# Fitting a nanobody to a basic face of DprA

A surface crowded with arginine and lysine poses a chemical problem. These long, flexible side chains are comfortable in water, and a binder must repay them for any water it displaces. This site on the DNA-processing protein DprA from Candidatus Saccharibacteria combines such residues, carried on helices, with a strand offering aromatic rings and backbone groups.

Target sequence: MKWLAVVGSRYVTPEMRRDIKRYVTQKVADGYGIVSGGGTGTDTYAVRMALEAGIDISRVKLFLPGSVEKYSDELRRRALEGKCKSDDAEETIRQLHSLASNTLDTLFYSGDIETIDARAFHARNRRIVSCADELVAFRLGQSRGTTYSIERARQKGISVRVFEY

Starting nanobody: QVQLVESGGGLVQAGGSLRLSCAASGSISGIDSMGWYRQAPGKQRELVAAIYRNGIIEYADSVKGRFTLSRDNAKNTVYLQMNSLKPEDTAVYYCNVALKYEYWGQGTQVTVSS

A model of the two together, with the target as the first chain:
């Protein structure tokens, strides 16, 4: 089975949602597993579209920058600071808890899971690419994390598709 | 819980060879990748070589043609054969095993004298 990494912006426009749905739905139908980072926007929407397409949960892997508890706290903090919508943060948190309660094989980690900082996000992104056989990126403007993942995937020599917005 | 046993480091003259090994044991079902990273003083840890679940082996550009990674699946052990060593290869080498969690060895020093 091949793994598709889905990376991209923490906010998604209606155009991005259409592209994510079409691309992910096709790859699920082609037998791919889905790998992502559990972020708001692209990551959460891609997983939702894969589930709606009927993907078996064993074909979903999320790499997190820390424990579900610590990362949920970080997402709520970002929402309070206006860095994302509260509804988006809570949707992501609900998805993470749902996946955690269904199987232990869906959530994956790197390094110290008790500390959420830039190094934790960087290590998370590295693990996403390490797992992947192909990568698709949905990039709205500039994103250092998405750009890193694209560059790393190209260095690994895997297929990369980039959608720009 | 996963244990990693690293061996094979040391001091060698430029042009020489070393062979590193890393054996993984414990709860090791479902290994996604195994390999080696290195860190020289004052530098970031960088990939040297990794073998992935699908059997693909990746090498850093700086070691291609000189280093060979191999895996013994029955022993869950990876070997890094390092030939034509250069002073620039001097670093601490860390075994890396990726499953649900990522595990790192304690590191083994490789020193290449000119």

Every structure and binding call here comes from prediction, and none from measurement. Numbering is sequential along each chain and follows no antibody convention. Each step makes replacements in the incumbent, the best binder so far, and is judged against it.

## CDR3 and the contacts around it

Which way does affinity move with glutamate 58 to tryptophan and glutamate 102 to tyrosine? Sharply downward, by prediction. The binder's Glu58 forms a salt bridge with the target's Arg152, and its Glu102 with Arg126. Aromatic rings can stack on arginine but cannot balance its charge, which may be why the variant finds no dependable pose.

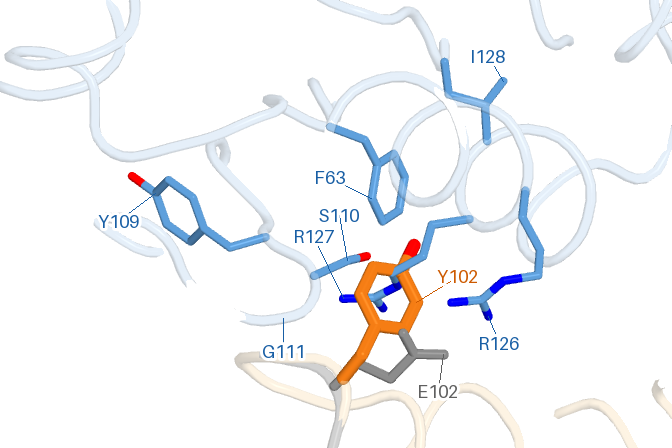
Glutamate 102 to tyrosine, overlaid on the incumbent's pose near the target's Arg126 and Arg127, with the old side chain gray, the new one orange and target residues blue. In every panel, a dashed line is a polar contact in that particular model; only those that persist from model to model count as bonds in the text.

What would you expect from leucine 99 to serine with tyrosine 101 to tryptophan? Expect much weaker binding. The binder's Leu99 hydrogen-bonds through its backbone to the target's Arg127, while Tyr101 rests against the target's Tyr109 and Ile113. Serine keeps that backbone but may loosen the loop, and tryptophan may be too broad. The variant's placement is uncertain.

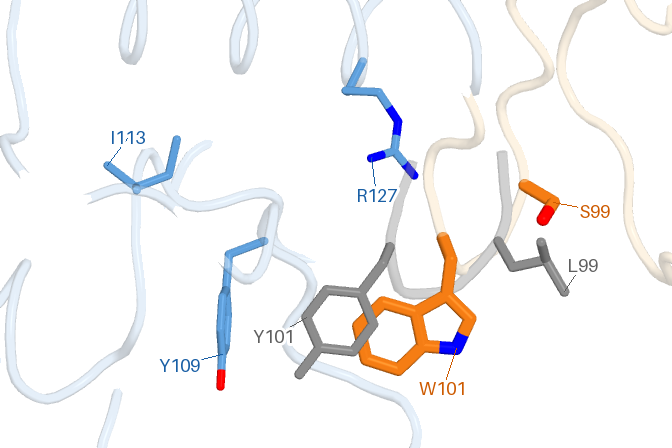
Leucine 99 to serine and tyrosine 101 to tryptophan, with the target's Tyr109, Ile113 and Arg127.

Do alanine 98 to glutamine and tyrosine 101 to isoleucine leave affinity intact? No, predicted affinity drops steeply, and no clear binding arrangement emerges. The binder's Ala98 only grazes the target's Arg127, though there may be little room for anything longer. Isoleucine is hydrophobic but lacks the flat ring that lies against the target's Tyr109.

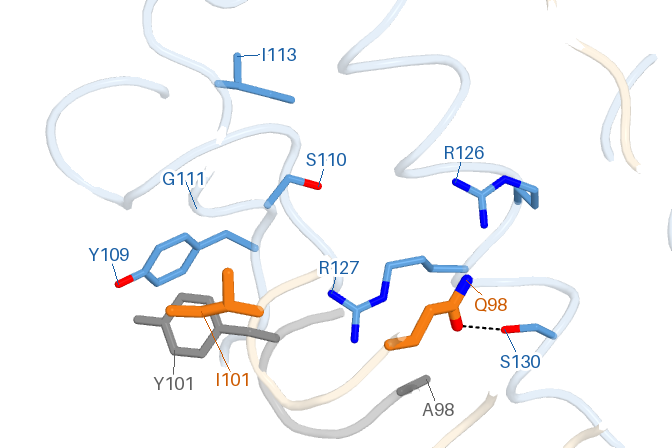
Alanine 98 to glutamine and tyrosine 101 to isoleucine, near the target's Tyr109, Ile113 and Arg127.

What is the net effect of alanine 98 to glycine, leucine 99 to threonine and tyrosine 101 to arginine? A large net loss in modelled binding, with no settled pose. Glycine makes CDR3 more flexible, and arginine swaps the ring beside the target's Tyr109 for a positive charge near a basic surface. Either could hurt, and threonine's share is unknown.

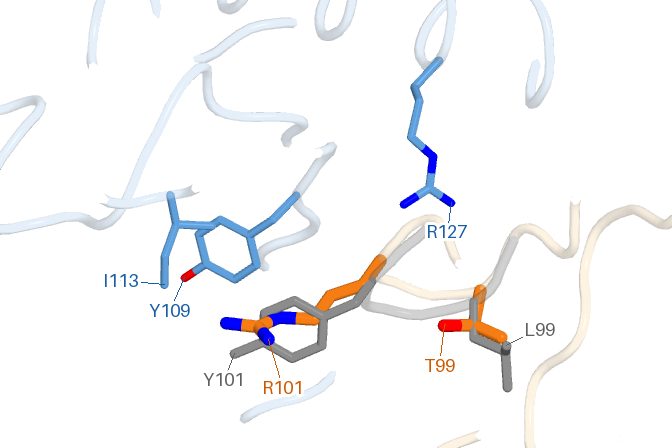
Leucine 99 to threonine and tyrosine 101 to arginine, overlaid on the incumbent's pose by the target's Tyr109, Ile113 and Arg127.

By your best estimate, do asparagine 54 to histidine and glutamate 102 to aspartate strengthen, weaken or preserve binding? They weaken it greatly, by this estimate, leaving the docking unresolved. In CDR2, Asn54 hydrogen-bonds to the target's Asp133, a geometry histidine may not match. Aspartate keeps the charge of the binder's Glu102 but is a carbon shorter, perhaps too short to reach the target's Arg126.

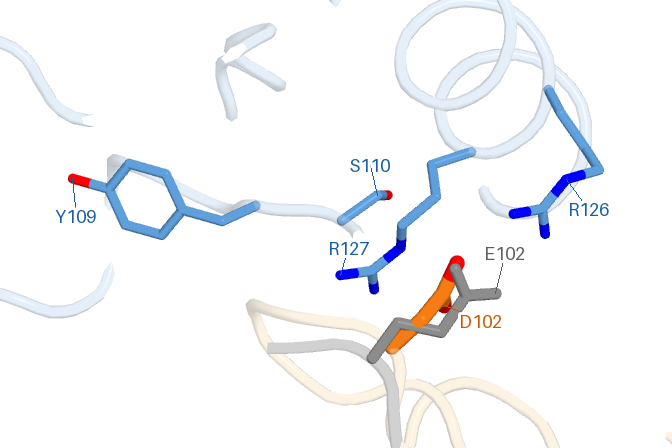
Glutamate 102 to aspartate, overlaid on the incumbent's pose beside the target's Arg126 and Arg127.

## CDR2 on the helices, CDR3 on the strand

In which direction do tyrosine 52 to leucine, glutamate 58 to isoleucine and alanine 98 to isoleucine push binding? Far downward in the model, which cannot place the variant reliably. The binder's Tyr52 lies against the target's Ser130 and Lys156, and Glu58 pairs with the target's Arg152. All the new side chains are pure hydrocarbon, plausibly a poor match for such polar partners.

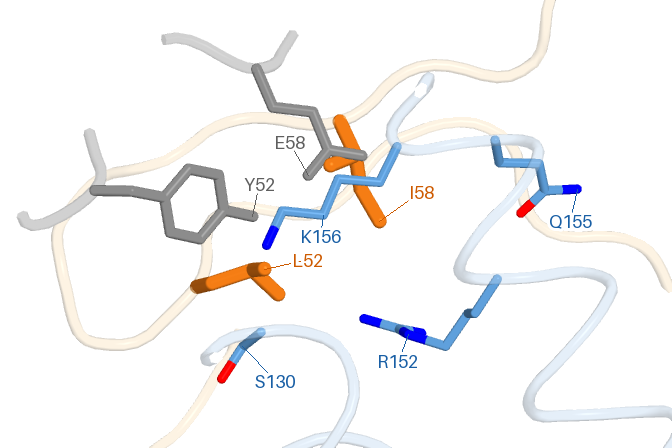
Tyrosine 52 to leucine and glutamate 58 to isoleucine, with the target's Ser130, Arg152 and Lys156.

Where does affinity go with lysine 100 to tyrosine and tyrosine 101 to valine? Far down, by prediction, with no convincing pose. The binder's Lys100 donates hydrogen bonds to the backbone of the target's Leu104 and Leu107, while its own backbone pairs with the target's Tyr109. Tyrosine probably cannot imitate that flexible, amine-tipped chain, and valine removes the neighbouring ring.

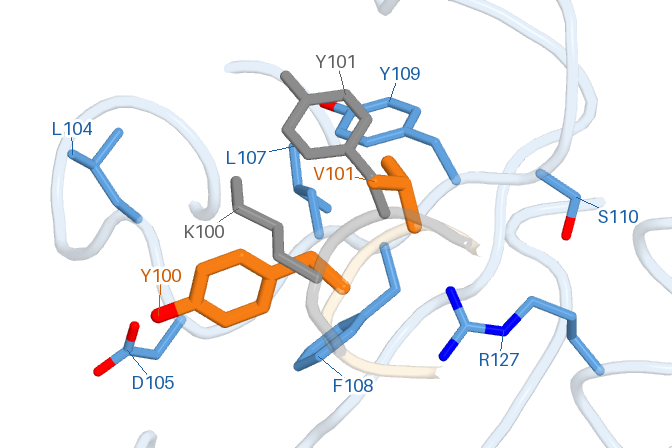
Lysine 100 to tyrosine and tyrosine 101 to valine, overlaid on the incumbent's pose by the target's Leu104, Leu107 and Tyr109.

What should follow from glutamate 58 to glutamine, alanine 98 to glycine and tyrosine 101 to glycine? Expect far weaker binding. Glutamine keeps glutamate's shape but loses the charge that pairs with the target's Arg152. The glycines give up packing against the target's Tyr109 and Ile113 and may slacken CDR3, consistent with a variant that never docks convincingly.

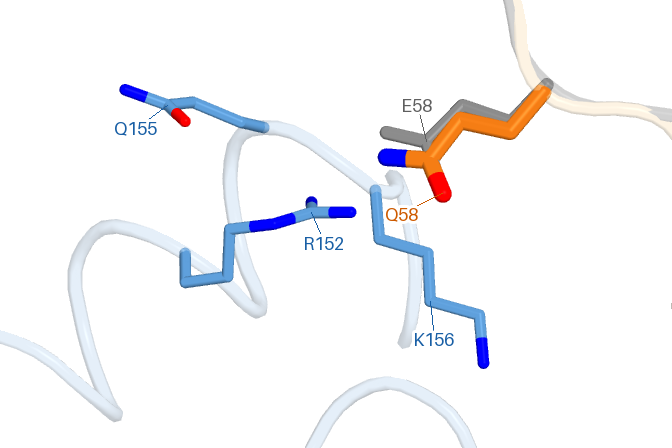
Glutamate 58 to glutamine, overlaid on the incumbent's pose near the target's Arg152 and Lys156.

Does affinity stay intact with glutamate 58 to aspartate, alanine 98 to leucine and tyrosine 101 to leucine? No, computed affinity falls a long way, and the pose is doubtful. Aspartate has less reach toward the target's Arg152, while the leucines add bulk beside its Arg127 and remove the ring beside its Tyr109. Keeping the charge is not enough in this combination.

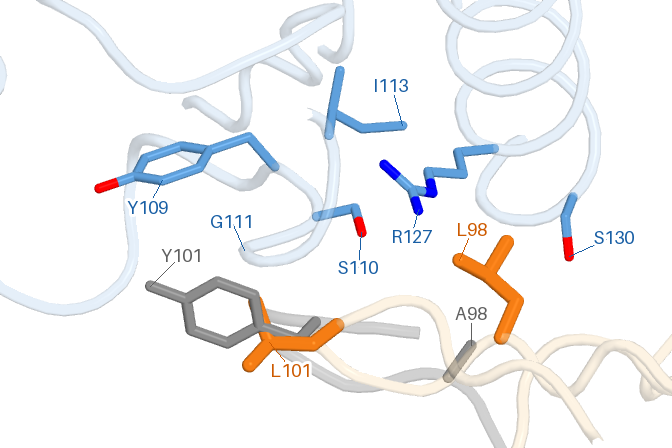
Alanine 98 to leucine and tyrosine 101 to leucine, near the target's Tyr109, Ile113 and Arg127.

What is the net effect of glutamate 58 to leucine, tyrosine 101 to phenylalanine and glutamate 102 to arginine? A heavy predicted loss, without a trustworthy pose. Phenylalanine lacks only tyrosine's hydroxyl, so the charge changes look the likelier cause. Leucine cannot form a salt bridge with the target's Arg152, and the new arginine would repel the target's Arg126.

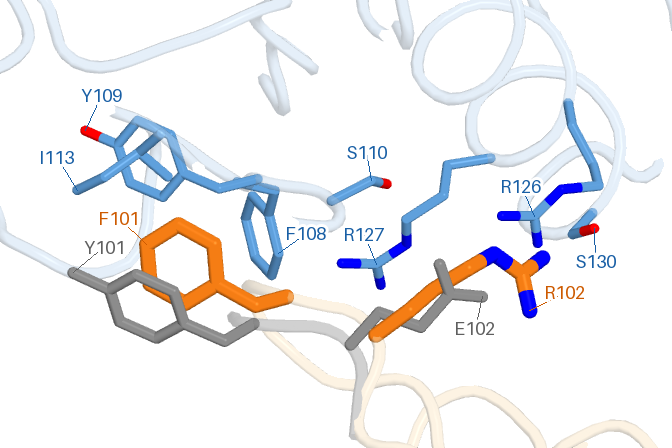
Tyrosine 101 to phenylalanine and glutamate 102 to arginine, overlaid on the incumbent's pose by the target's Tyr109, Arg126 and Arg127.

Would you estimate that aspartate 32 to asparagine and lysine 100 to aspartate strengthen, weaken or preserve binding? They weaken it severely, on this estimate, and leave the binder's position unclear. Asparagine neutralizes the CDR1 residue that forms a salt bridge with the target's Arg127. At position 100, aspartate cannot donate hydrogen bonds to backbone carbonyls as lysine does, so a basic target need not welcome acid everywhere.

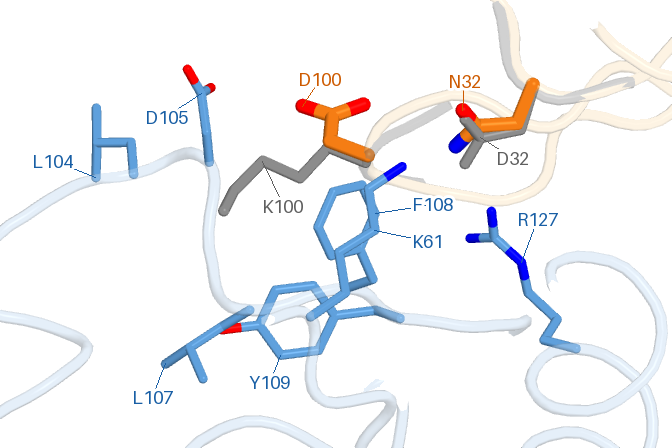
Aspartate 32 to asparagine and lysine 100 to aspartate, overlaid on the incumbent's pose near the target's Leu104, Leu107 and Arg127.

Which way do tyrosine 52 to isoleucine, leucine 99 to arginine and lysine 100 to glycine push binding? Steeply downward in the prediction, with no reliable complex. Glycine removes the amine that reaches the backbone of the target's Leu104 and Leu107, and arginine brings positive charge near its Arg127. Isoleucine's effect beside the target's Ser130 cannot be separated from these.

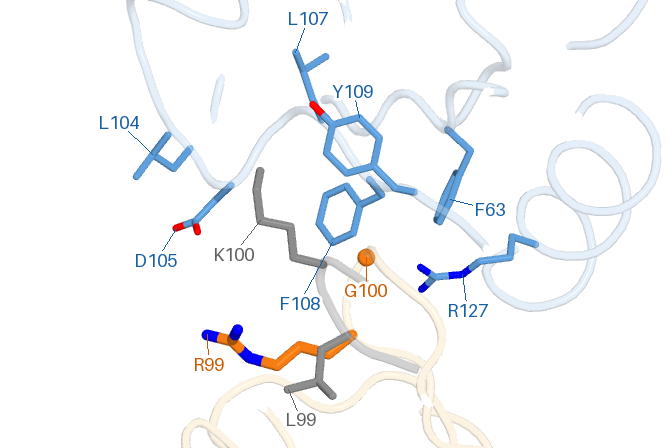
Leucine 99 to arginine and lysine 100 to glycine, overlaid on the incumbent's pose by the target's Leu104, Leu107 and Arg127.

How does affinity move with tyrosine 52 to glutamine, glutamate 58 to tyrosine and lysine 100 to isoleucine? Far downward, as modelled, and the docking is again ambiguous. Glutamine could hydrogen-bond near the target's Ser130, but the other replacements forfeit the salt bridge to its Arg152 and the amine's bonds to its backbone. Those losses may be enough.

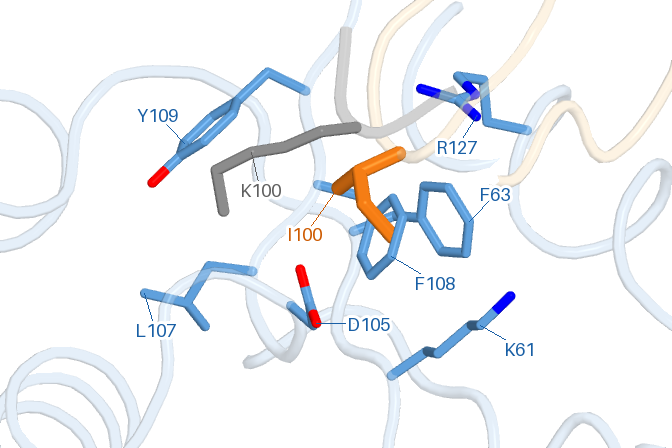
Lysine 100 to isoleucine, overlaid on the incumbent's pose near the target's Leu107, Tyr109 and Arg127.

## The surface around Ser130 and Arg126

What would you expect from isoleucine 28 to threonine, tyrosine 52 to aspartate and isoleucine 57 to threonine? Expect much stronger binding; this variant becomes the incumbent. The binder's Asp52 hydrogen-bonds to the target's Ser130, where tyrosine only packed. Thr57 gains a backbone hydrogen bond to the target's Arg152, while position 28 makes no lasting contact before or after.

The pose also shifts. The binder's Glu58 leaves the target's Arg152 and Lys156 and bonds to His122, while framework Tyr37 and Glu102 now engage the target's Arg119. The binder's Lys100 loses its backbone bond to Arg127. A short acid replacing a bulky ring may permit this reseating, though no replacement is tested alone.

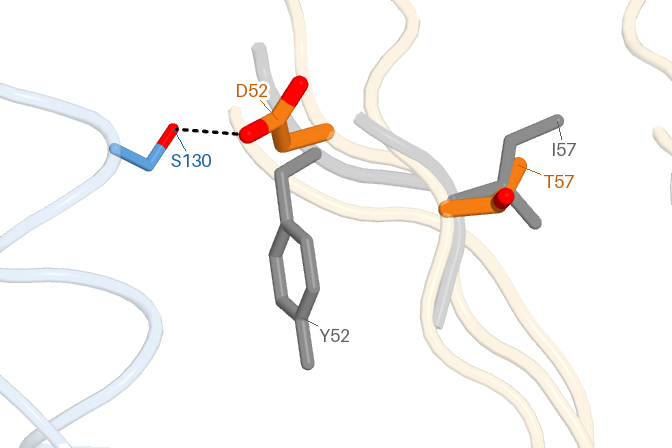
Tyrosine 52 to aspartate and isoleucine 57 to threonine, with the old binder overlaid on the new pose beside the target's Ser130.

Do serine 33 to alanine, aspartate 52 to tyrosine and leucine 99 to threonine leave affinity intact? No, predicted affinity drops sharply. Tyr52 lies against the target's Ser130 and Lys156 again, without the hydrogen bond. The pose swings back toward the original, restoring the binder's Glu58 to Arg152 and Glu102 to Arg126, while Tyr37 leaves Arg119 and Thr57 releases Arg152.

Thr99 retains the backbone bond to the target's Arg127, and Ala33 loses only serine's faint touch on Arg126. This points to position 52 as the influence on the pose, without isolating it.

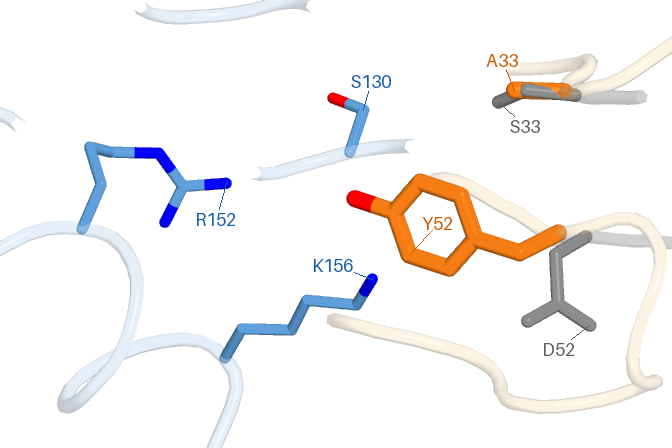
Aspartate 52 to tyrosine and serine 33 to alanine, with the old binder overlaid on the new pose near the target's Ser130, Arg152 and Lys156.

What is the net effect of aspartate 52 to glutamine, tyrosine 101 to tryptophan and glutamate 102 to leucine? A large loss in computed binding, with no well-defined pose. Glutamine is longer than the aspartate bonded to the target's Ser130, and uncharged. Leucine cannot keep the salt bridge to the target's Arg119, and tryptophan may fit poorly against its Tyr109.

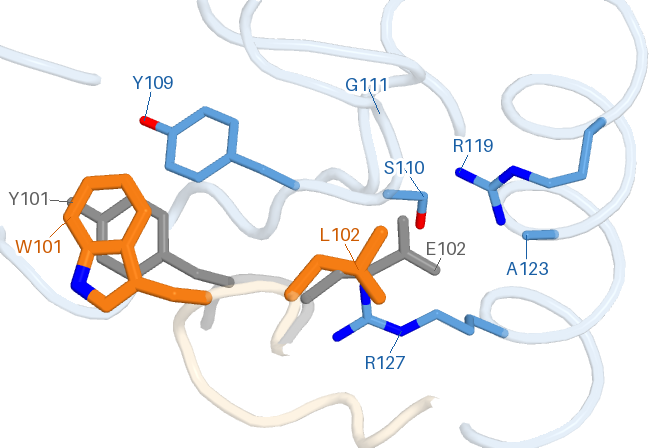
Tyrosine 101 to tryptophan and glutamate 102 to leucine, overlaid on the incumbent's pose by the target's Tyr109, Ser110 and Arg119.

By your estimate, do serine 33 to aspartate and isoleucine 56 to glutamate strengthen, weaken or preserve binding? They strengthen it, by this estimate, and both are carried forward. The binder's Asp33 forms a salt bridge with the target's Arg126, which serine merely brushed. Position 56 stays peripheral, skimming the target's Arg152 and Lys156 before, and Arg126 and Arg152 after. The salt bridge is the likelier explanation, though the glutamate may add longer-range attraction.

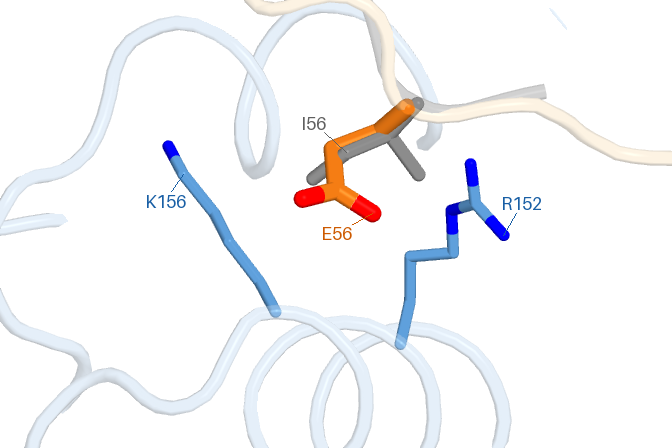
Isoleucine 56 to glutamate, with the target's Arg152 and Lys156.

## The interface as a whole

The best design carries Thr28, Asp33, Asp52, Glu56 and Thr57. It is predicted to bind far better than the starting nanobody, and its modelled interface is confident.

Final nanobody: QVQLVESGGGLVQAGGSLRLSCAASGSTSGIDDMGWYRQAPGKQRELVAAIDRNGETEYADSVKGRFTLSRDNAKNTVYLQMNSLKPEDTAVYYCNVALKYEYWGQGTQVTVSS

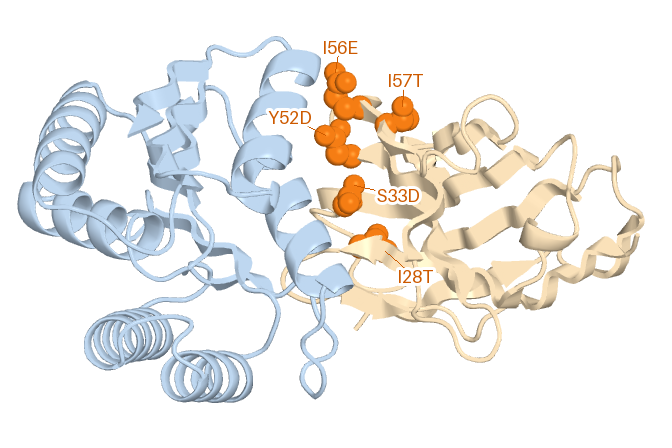
The final complex, with the target pale blue, the binder pale orange and side chains that differ from the start as orange spheres.

The predictions favor acids placed to meet the target's arginines. The binder's Asp32 pairs with Arg127, Asp33 and Glu58 with Arg126, and Glu102 with Arg119. Glu58 also hydrogen-bonds to the target's His122 and Tyr148. At position 52 they favor a short acid that bonds to the target's Ser130, with the backbone of position 57 meeting Arg152. The binder's framework contributes too, as Tyr37 and Trp104 lie against the target's Arg119.

Along the strand, the predictions favor the original CDR3: a small Ala98, the Leu99 backbone bonded to the target's Arg127, an amine-tipped Lys100 reaching the target's backbone, and the Tyr101 ring against its Tyr109.

They disfavor neutralizing or reversing the acids, shortening Glu58 or Glu102, restoring a ring at position 52, and replacing Lys100 or Tyr101. Because replacements always come in groups, these cautions apply more firmly to the combinations tried than to any single residue.